# Minibinder mutations against a Pedobacter boryungensis response regulator

The target is a response regulator transcription factor from Pedobacter boryungensis, or possibly one domain of it.

Target sequence: MMKKSIYVLEDEAVLRELFTYLLSQDGFQVSAYPNATTFHAALGQHDLPDMMLLDVCLPDGNGADICKELKSHKQTKDIPILIMSATDDLLSIKIESSADDHLEKPFDIDTFKEKTRKLASMTVRL

Starting binder: SEIEEILEEMEELIEELEKLSGEDFKKPYKEAKKKVDNNEDEKVKLFYIITFLIYVRERVLGKGGKFDEKIKKKIFDRLDELIEEAKELLQ

Predicted structure:
């Protein structure tokens, strides 16, 4: 089975390390970016990932707005997106951004793995 | 243990934050501590500790209007210190 790729947009360095560790254990090829600027540059220069994990709160942007923009473009609209944040209203944000799923912080490791595995499987059926 | 010392410092910080903000940090702390106590793997314990501390920091940022800049800096300095202690235990 071919290795699934994931882009991770998360400004906290220790969380990027932890996500990379957990996702690599599940067989993902992980590309992690600390801010919206480097994330957008990667989308312009590299093959698109099989799914994305976007933090809502970023130093130079908003992951929900990025998600909404990606869902409006033909090339990226079908890429599954998991958004995450500590905000009280993440479900409403997920709906408005058209994200495929959401994950509240602090989160459970098993829930994190379940949601990422589920979303990654969607790209095979498209 | 070093993890128990971190948990004690976290509890003190959470009590201070509730006094300053009125937000309920005790409930999410108890949920995180339960996951720490129910796991024997130190890396899993540290994952839950670190993600909780970052959650607190994100909540403080979202409540920025409730805290003056001096209080926010003190809170961030304490949170960053605890995150670094936990990160060092991960190697």
């Amino acid at each position: 089975m071919m290795k699934k790729s994931i882009y991770v947009l998360e400004d906290e360095a220790v969380l990027r390390e932890l996500f990379t560790y957990l996702l690599s254990q599940d067989g993902f090829q992980v590309s992690a970016y600390p801010n919206a600027t480097t994330f957008h540059a990667a989308l312009g220069q590299h093959d698109l990932p099989d799914m994305m994990l976007l933090d809502v709160c970023l130093p130079d942007g908003n992951g929900a707005d990025i998600c909404k923009e990606l869902k409006s473009h033909k090339q990226t609209k079908d890429i599954p997106i998991l958004i995450m944040s500590a905000t009280d209203d993440l479900l409403s944000i997920k709906i408005e951004s058209s994200a495929d799923d959401h994950l509240e912080k602090p989160f459970d490791i098993d829930t994190f793995k379940e949601k990422t595995r589920k979303l990654a499987s969607m790209t095979v059926r498209l | 243990s070093e993890i128990e010392e971190i948990l004690e410092e976290m509890e003190e910080l959470i009590e201070e934050l509730e006094k300053l903000s009125g937000e309920d940090f005790k409930k999410p702390y108890k949920e995180a501590k339960k996951k720490v106590d129910n796991n024997e793997d130190e890396k899993v314990k540290l994952f839950y500790i670190i993600t909780f501390l970052i959650y607190v920091r994100e909540r403080v940022l979202g409540k920025g209007g409730k805290f003056d800049e001096k209080i926010k800096k003190k809170i961030f300095d304490r949170l960053d210190e605890l995150i670094e202690e936990a990160k060092e235990l991960l190697q």

All structures and effects reported here were computed, and none was measured.

## p.Lys43Val and p.Glu58Leu

Carrying p.Lys43Val and p.Glu58Leu, the binder was predicted to attach far less firmly than the starting design, the first incumbent. Both positions lay on binder helix 3, where Lys43 had grazed target Tyr21 and Glu58 had formed a salt bridge with target Lys105. The candidate had no reliable placement, so its new contacts were unknown.

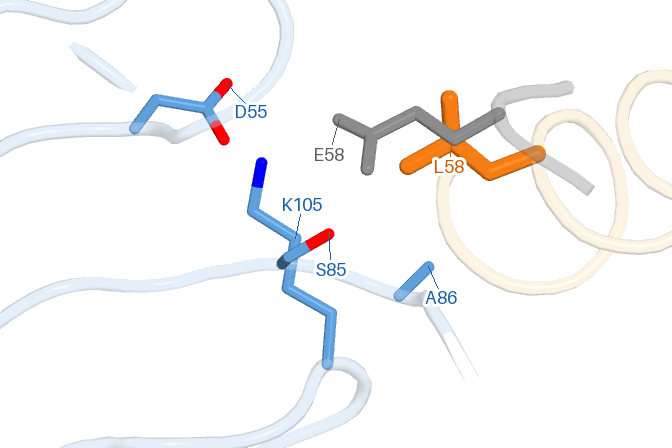
p.Glu58Leu near target Asp55, Ala86 and Lys105, with the old side chain gray, the new one orange and target residues blue. Each close-up shows one of several predicted models, with close polar atoms joined by dashes; the text goes by what most predictions agree on, which may be fewer bonds.

## p.Glu58Met

With p.Glu58Met, predicted binding was greatly impaired relative to the incumbent, and the pose was again uncertain. Glu58 had rested against target Ala86, close to the like charges of Glu10 and Asp55. Methionine removed that possible repulsion but could not pair with target Lys105, apparently the greater loss.

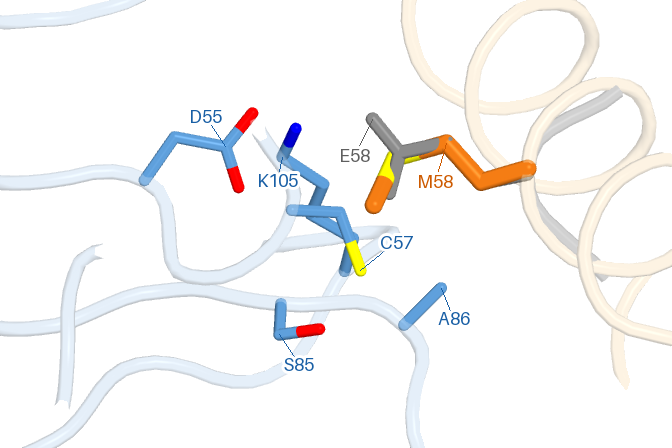
p.Glu58Met laid onto the earlier design's pose, near target Asp55, Ala86 and Lys105.

## p.Glu58Leu

Modelling p.Glu58Leu alone suggested much poorer binding, with no dependable pose. This mutation was therefore enough for a loss like the first candidate's, whatever p.Lys43Val had contributed.

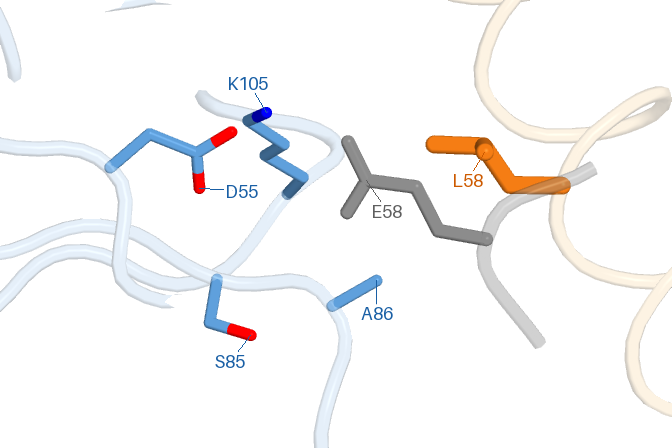
p.Glu58Leu beside target Asp55, Ser85, Ala86 and Lys105.

## p.Lys43Gly

Relative to the incumbent, p.Lys43Gly made a poorer predicted binder. Lysine's marginal contact with target Tyr21 gave way to no steady contact. So small a change explained little, and glycine's tendency to destabilize helices may have mattered more.

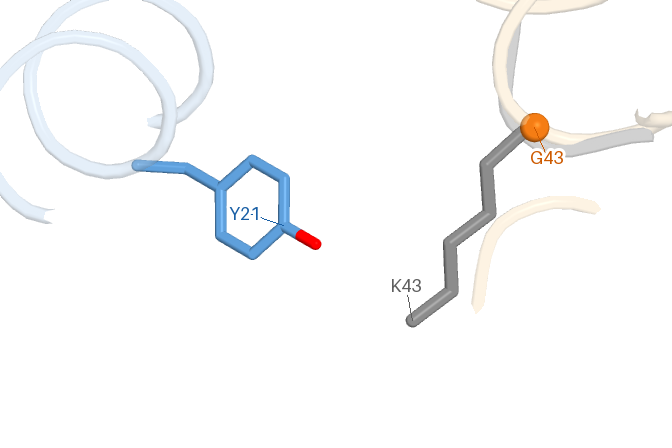
p.Lys43Gly beside target Tyr21.

## p.Glu58Trp

Following p.Glu58Trp, the binder was expected to bind less tightly, and it could not be placed with confidence. The drop was smaller than with leucine or methionine, but all three hydrophobic replacements suggested that the charged patch around target Lys105 suited a carboxylate.

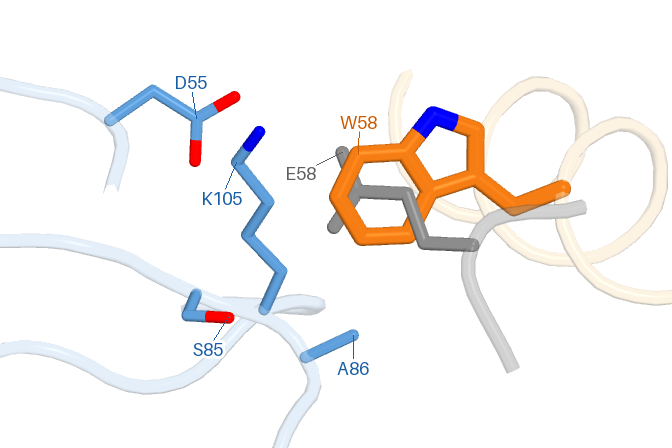
p.Glu58Trp near target Asp55, Ala86 and Lys105.

## p.Phe47Met and p.Ile54Ala

Here p.Phe47Met and p.Ile54Ala kept predicted binding about steady, and the incumbent stayed. Both lay on helix 3. Methionine retained target Leu18 and Ile109 while exchanging Leu22 and Phe107 for Tyr21; alanine retained target Leu15 but lost Glu12. New contacts, including binder Thr51 against target Phe107, may have offset those losses and that of binder Arg59's salt bridge to target Asp88.

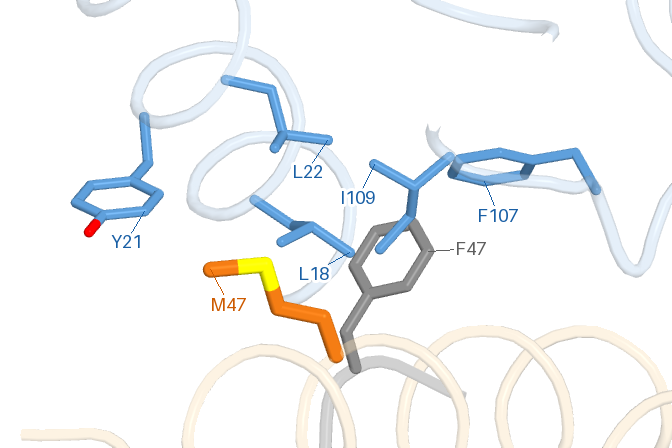
p.Phe47Met among target Leu18, Tyr21, Leu22, Phe107 and Ile109.

## p.Arg57Asn and p.Glu58Met

Carrying p.Arg57Asn and p.Glu58Met, the binder was predicted to attach far less firmly. The pair removed the charges that had bridged to target Glu12 and Lys105, and no trustworthy pose emerged. Since p.Glu58Met alone had been very costly, the asparagine's effect remained unknown.

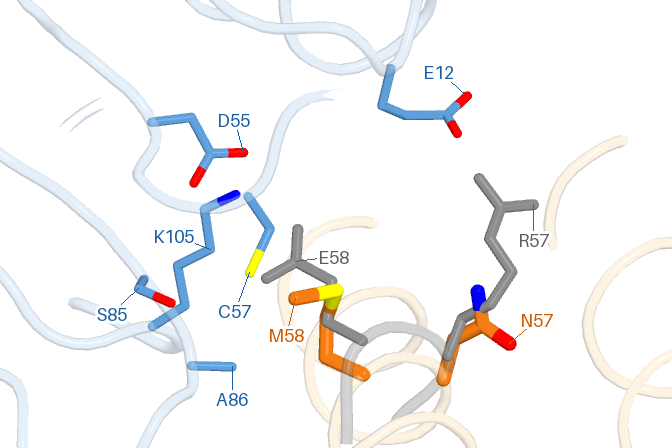
p.Arg57Asn and p.Glu58Met near target Glu12, Asp55, Ala86 and Lys105.

## p.Val44Leu

With p.Val44Leu, computed binding was impaired relative to the incumbent. On helix 3, valine had packed against target Ile109, whereas leucine only brushed it and Tyr21. Binder Phe47 also lost target Leu22 and Phe107. Leucine's shape may have fitted this spot poorly.

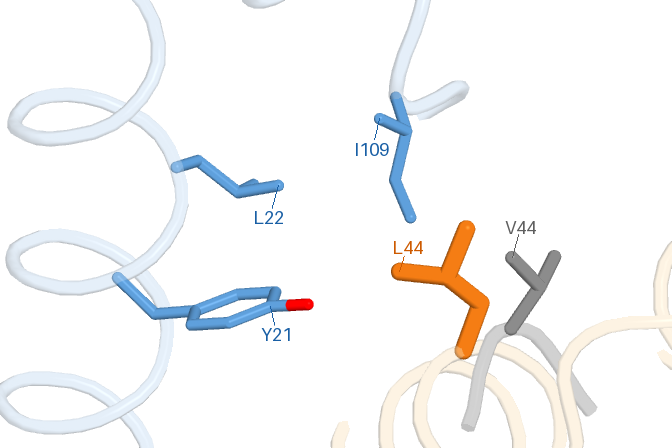
p.Val44Leu near target Tyr21, Leu22 and Ile109.

## p.Ala32Ser and p.Thr51Ile

Modelling p.Ala32Ser with p.Thr51Ile suggested much better binding, and this candidate became the incumbent. On helix 3, Thr51 had only skimmed target Leu15 and Pro106; isoleucine packed against Leu18, Pro106, Phe107 and Ile109. On helix 2, Ser32 just reached target Pro106, where alanine had made no steady contact. Binder Pro28 also met that proline, and binder Lys43 hydrogen-bonded to target Tyr21. Filling a hydrophobic patch with a nonpolar side chain was a plausible explanation, although neither mutation was tried alone.

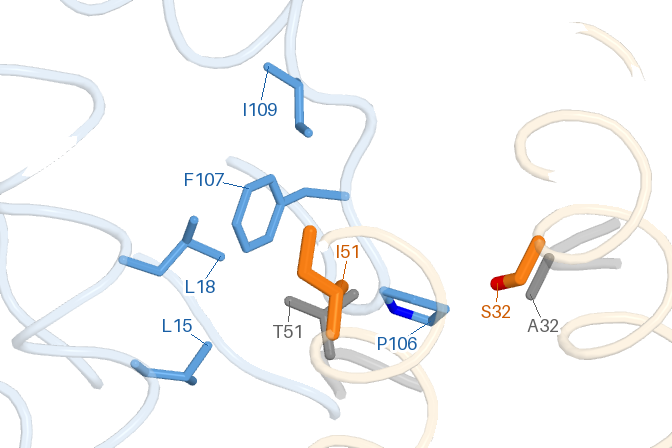
p.Thr51Ile and p.Ala32Ser with target Leu15, Leu18, Pro106, Phe107 and Ile109.

## p.Tyr55Trp and p.Lys87Tyr

Relative to the new incumbent, p.Tyr55Trp and p.Lys87Tyr made a poorer predicted binder. On helix 3, tryptophan kept tyrosine's packing against target Ala86, Lys105 and Pro106 and added a hydrogen bond to the Lys105 backbone. On helix 4, Tyr87 kept target Val14 and hydrogen-bonded to Glu17. Binder Pro28 lost target Pro106, but the contacts did not clearly account for the decline.

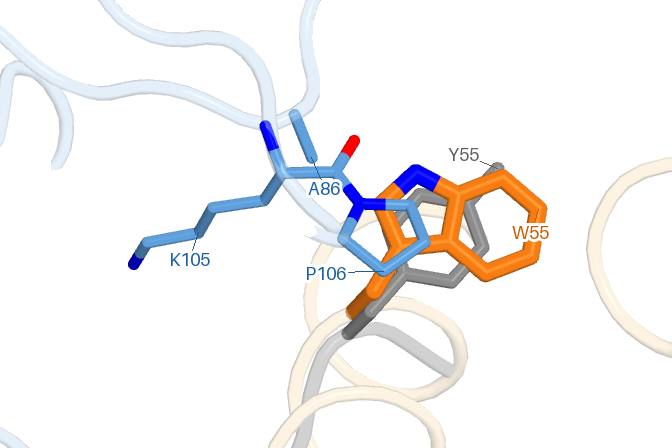
p.Tyr55Trp beside target Ala86, Lys105 and Pro106.

## p.Arg57Lys

Following p.Arg57Lys, the binder was expected to bind more tightly, and the mutation was carried forward. Arg57 had bridged to target Glu12 in the starting design but scarcely reached it in the incumbent. Lysine packed against that glutamate and restored the salt bridge, suggesting that it placed the same charge better.

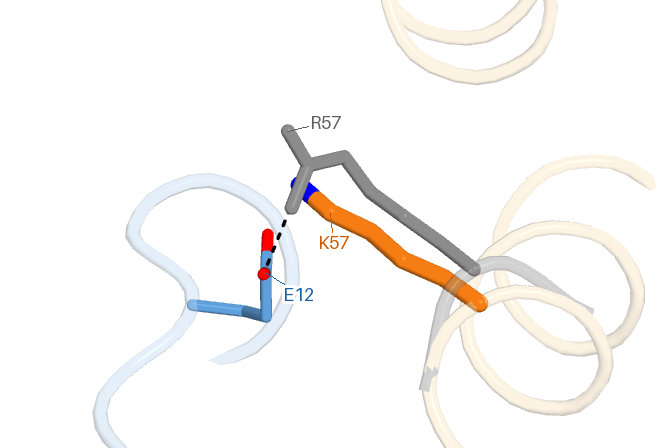
p.Arg57Lys beside target Glu12.

## p.Phe47Ile and p.Tyr55Asp

Here p.Phe47Ile and p.Tyr55Asp lowered predicted binding. Isoleucine preserved phenylalanine's contacts with target Leu18, Tyr21 and Ile109. Aspartate kept only target Pro106, giving up Ala86 and Lys105, and binder Lys35 and Tyr48 stopped packing against target Asp108. The missing tyrosine ring was a likely contributor, but the pair could not be separated.

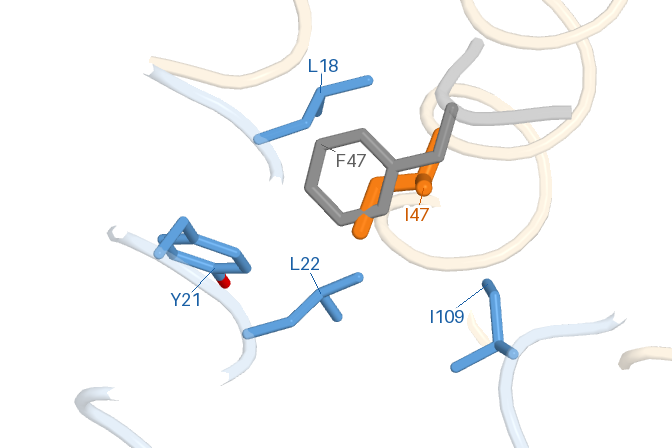
p.Phe47Ile among target Leu18, Tyr21, Leu22 and Ile109.

## p.Ile50Ala and p.Phe52Leu

Carrying p.Ile50Ala and p.Phe52Leu on helix 3, the binder was predicted to attach about as firmly, and neither was kept. Ala50 still packed against target Val14, while Leu52 lost only a glancing contact with target Pro106. Binder Phe47 gained target Phe19 and Phe107, perhaps compensating for its loss of Tyr21 and for binder Tyr48's lost hydrogen bond to target Asp108.

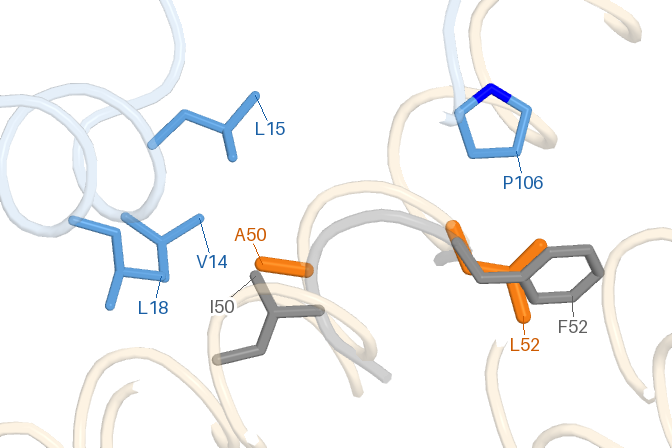
p.Ile50Ala and p.Phe52Leu with target Val14, Leu15, Leu18 and Pro106.

## p.Val44Tyr and p.Leu61Arg

With p.Val44Tyr and p.Leu61Arg, computed binding improved, and the candidate became the incumbent. Val44 had by then only grazed target Ile109, and tyrosine packed against it. Further along helix 3, arginine replaced a leucine with no steady contact and joined Lys57 in bridging to target Glu12. Either the packing or the charge pairing, or both, could have supplied the gain.

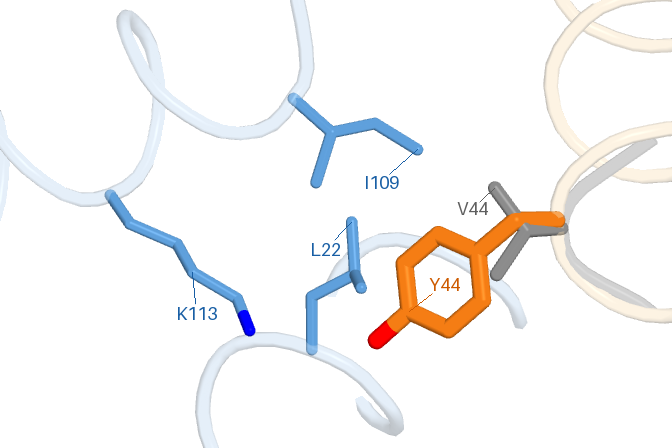
p.Val44Tyr near target Leu22, Ile109 and Lys113.

## p.Asn39Tyr

Modelling p.Asn39Tyr suggested poorer binding than the incumbent's. The asparagine, in a binder loop, had made no steady contact. Tyrosine hydrogen-bonded to target Asp108 and the Ile109 backbone and packed against Ile109, exactly the interactions that binder Tyr48 lost. The new ring seemed to displace a better-placed one.

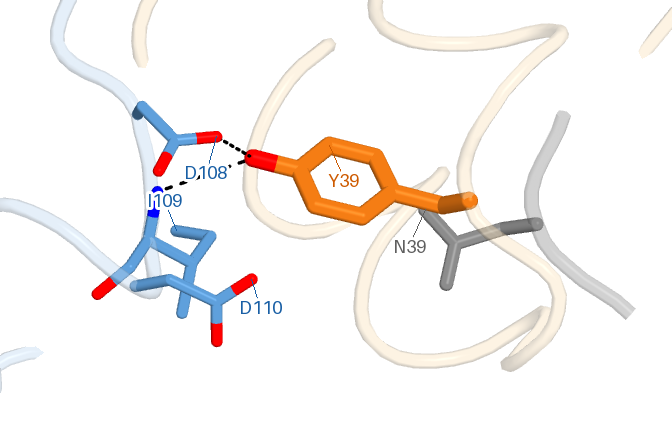
p.Asn39Tyr beside target Asp108, Ile109 and Asp110.

## p.Lys43His

Relative to the incumbent, p.Lys43His made a roughly equivalent predicted binder and was not retained. Histidine lost lysine's hydrogen bond to target Tyr21, while binder Tyr44 gained one to target Lys113. The Tyr21 bond thus appeared dispensable or replaceable.

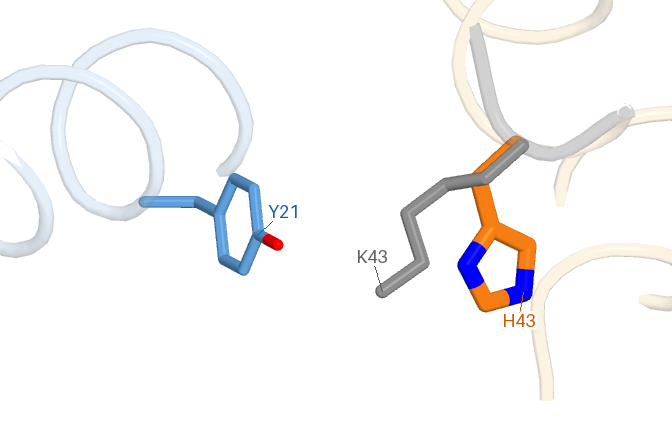
p.Lys43His beside target Tyr21.

## p.Tyr55Ala

Following p.Tyr55Ala, the binder was expected to bind much less tightly. Alanine kept target Lys105 but lost Ala86 and Pro106, and binder Tyr48 lost its hydrogen bonds to target Asp108 and the Ile109 backbone. The ring at 55 probably both covered these target loops and steadied the neighbouring contacts.

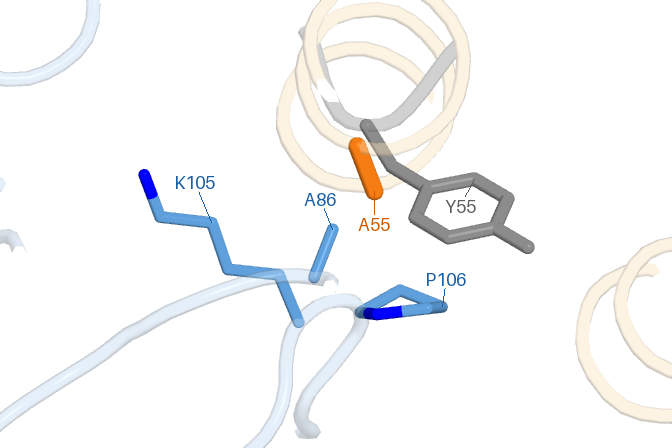
p.Tyr55Ala beside target Ala86, Lys105 and Pro106.

## The final design

The best design carried p.Ala32Ser, p.Val44Tyr, p.Thr51Ile, p.Arg57Lys and p.Leu61Arg. It had a confidently modelled interface and was predicted to bind far better than the starting design.

Final binder: SEIEEILEEMEELIEELEKLSGEDFKKPYKESKKKVDNNEDEKYKLFYIIIFLIYVKERVRGKGGKFDEKIKKKIFDRLDELIEEAKELLQ

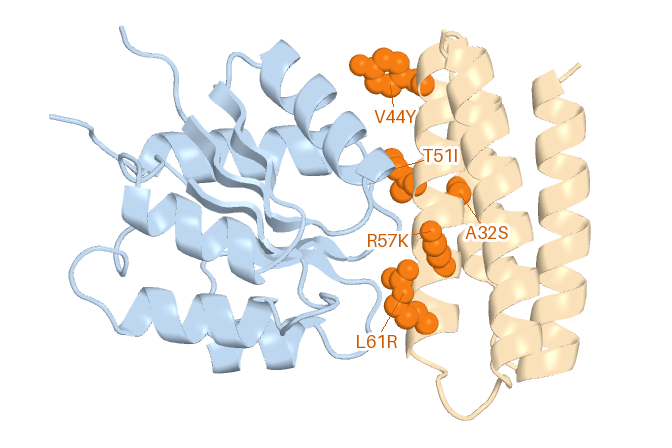
The final complex, with the target pale blue, the binder pale orange and side chains that differ from the start as orange spheres.

## What this target wants

The predictions favored an interface carried by binder helix 3, with nonpolar side chains at 47 and 51 covering target Leu18 and Ile109. Ile51, which also reached target Pro106 and Phe107, arrived in the pair that gave the largest gain. Tyrosines suited the surroundings: Tyr55 over target Ala86, Lys105 and Pro106, Tyr48 hydrogen-bonded at target Asp108 and Ile109, and possibly Tyr44 against Ile109.

They also favored paired charges: Glu58 opposite target Lys105 despite the nearby acids, and Lys57, perhaps helped by Arg61, opposite target Glu12. Binder Lys35 and Arg59 bridged to target Asp108 and Asp88 but were never mutated. Binder positions 50, 52 and 54 tolerated smaller side chains in the combinations tried.

The predictions argued against hydrophobic residues at binder position 58, removing the ring at 55, glycine at 43, leucine at 44, and a tyrosine at 39 that competed with Tyr48.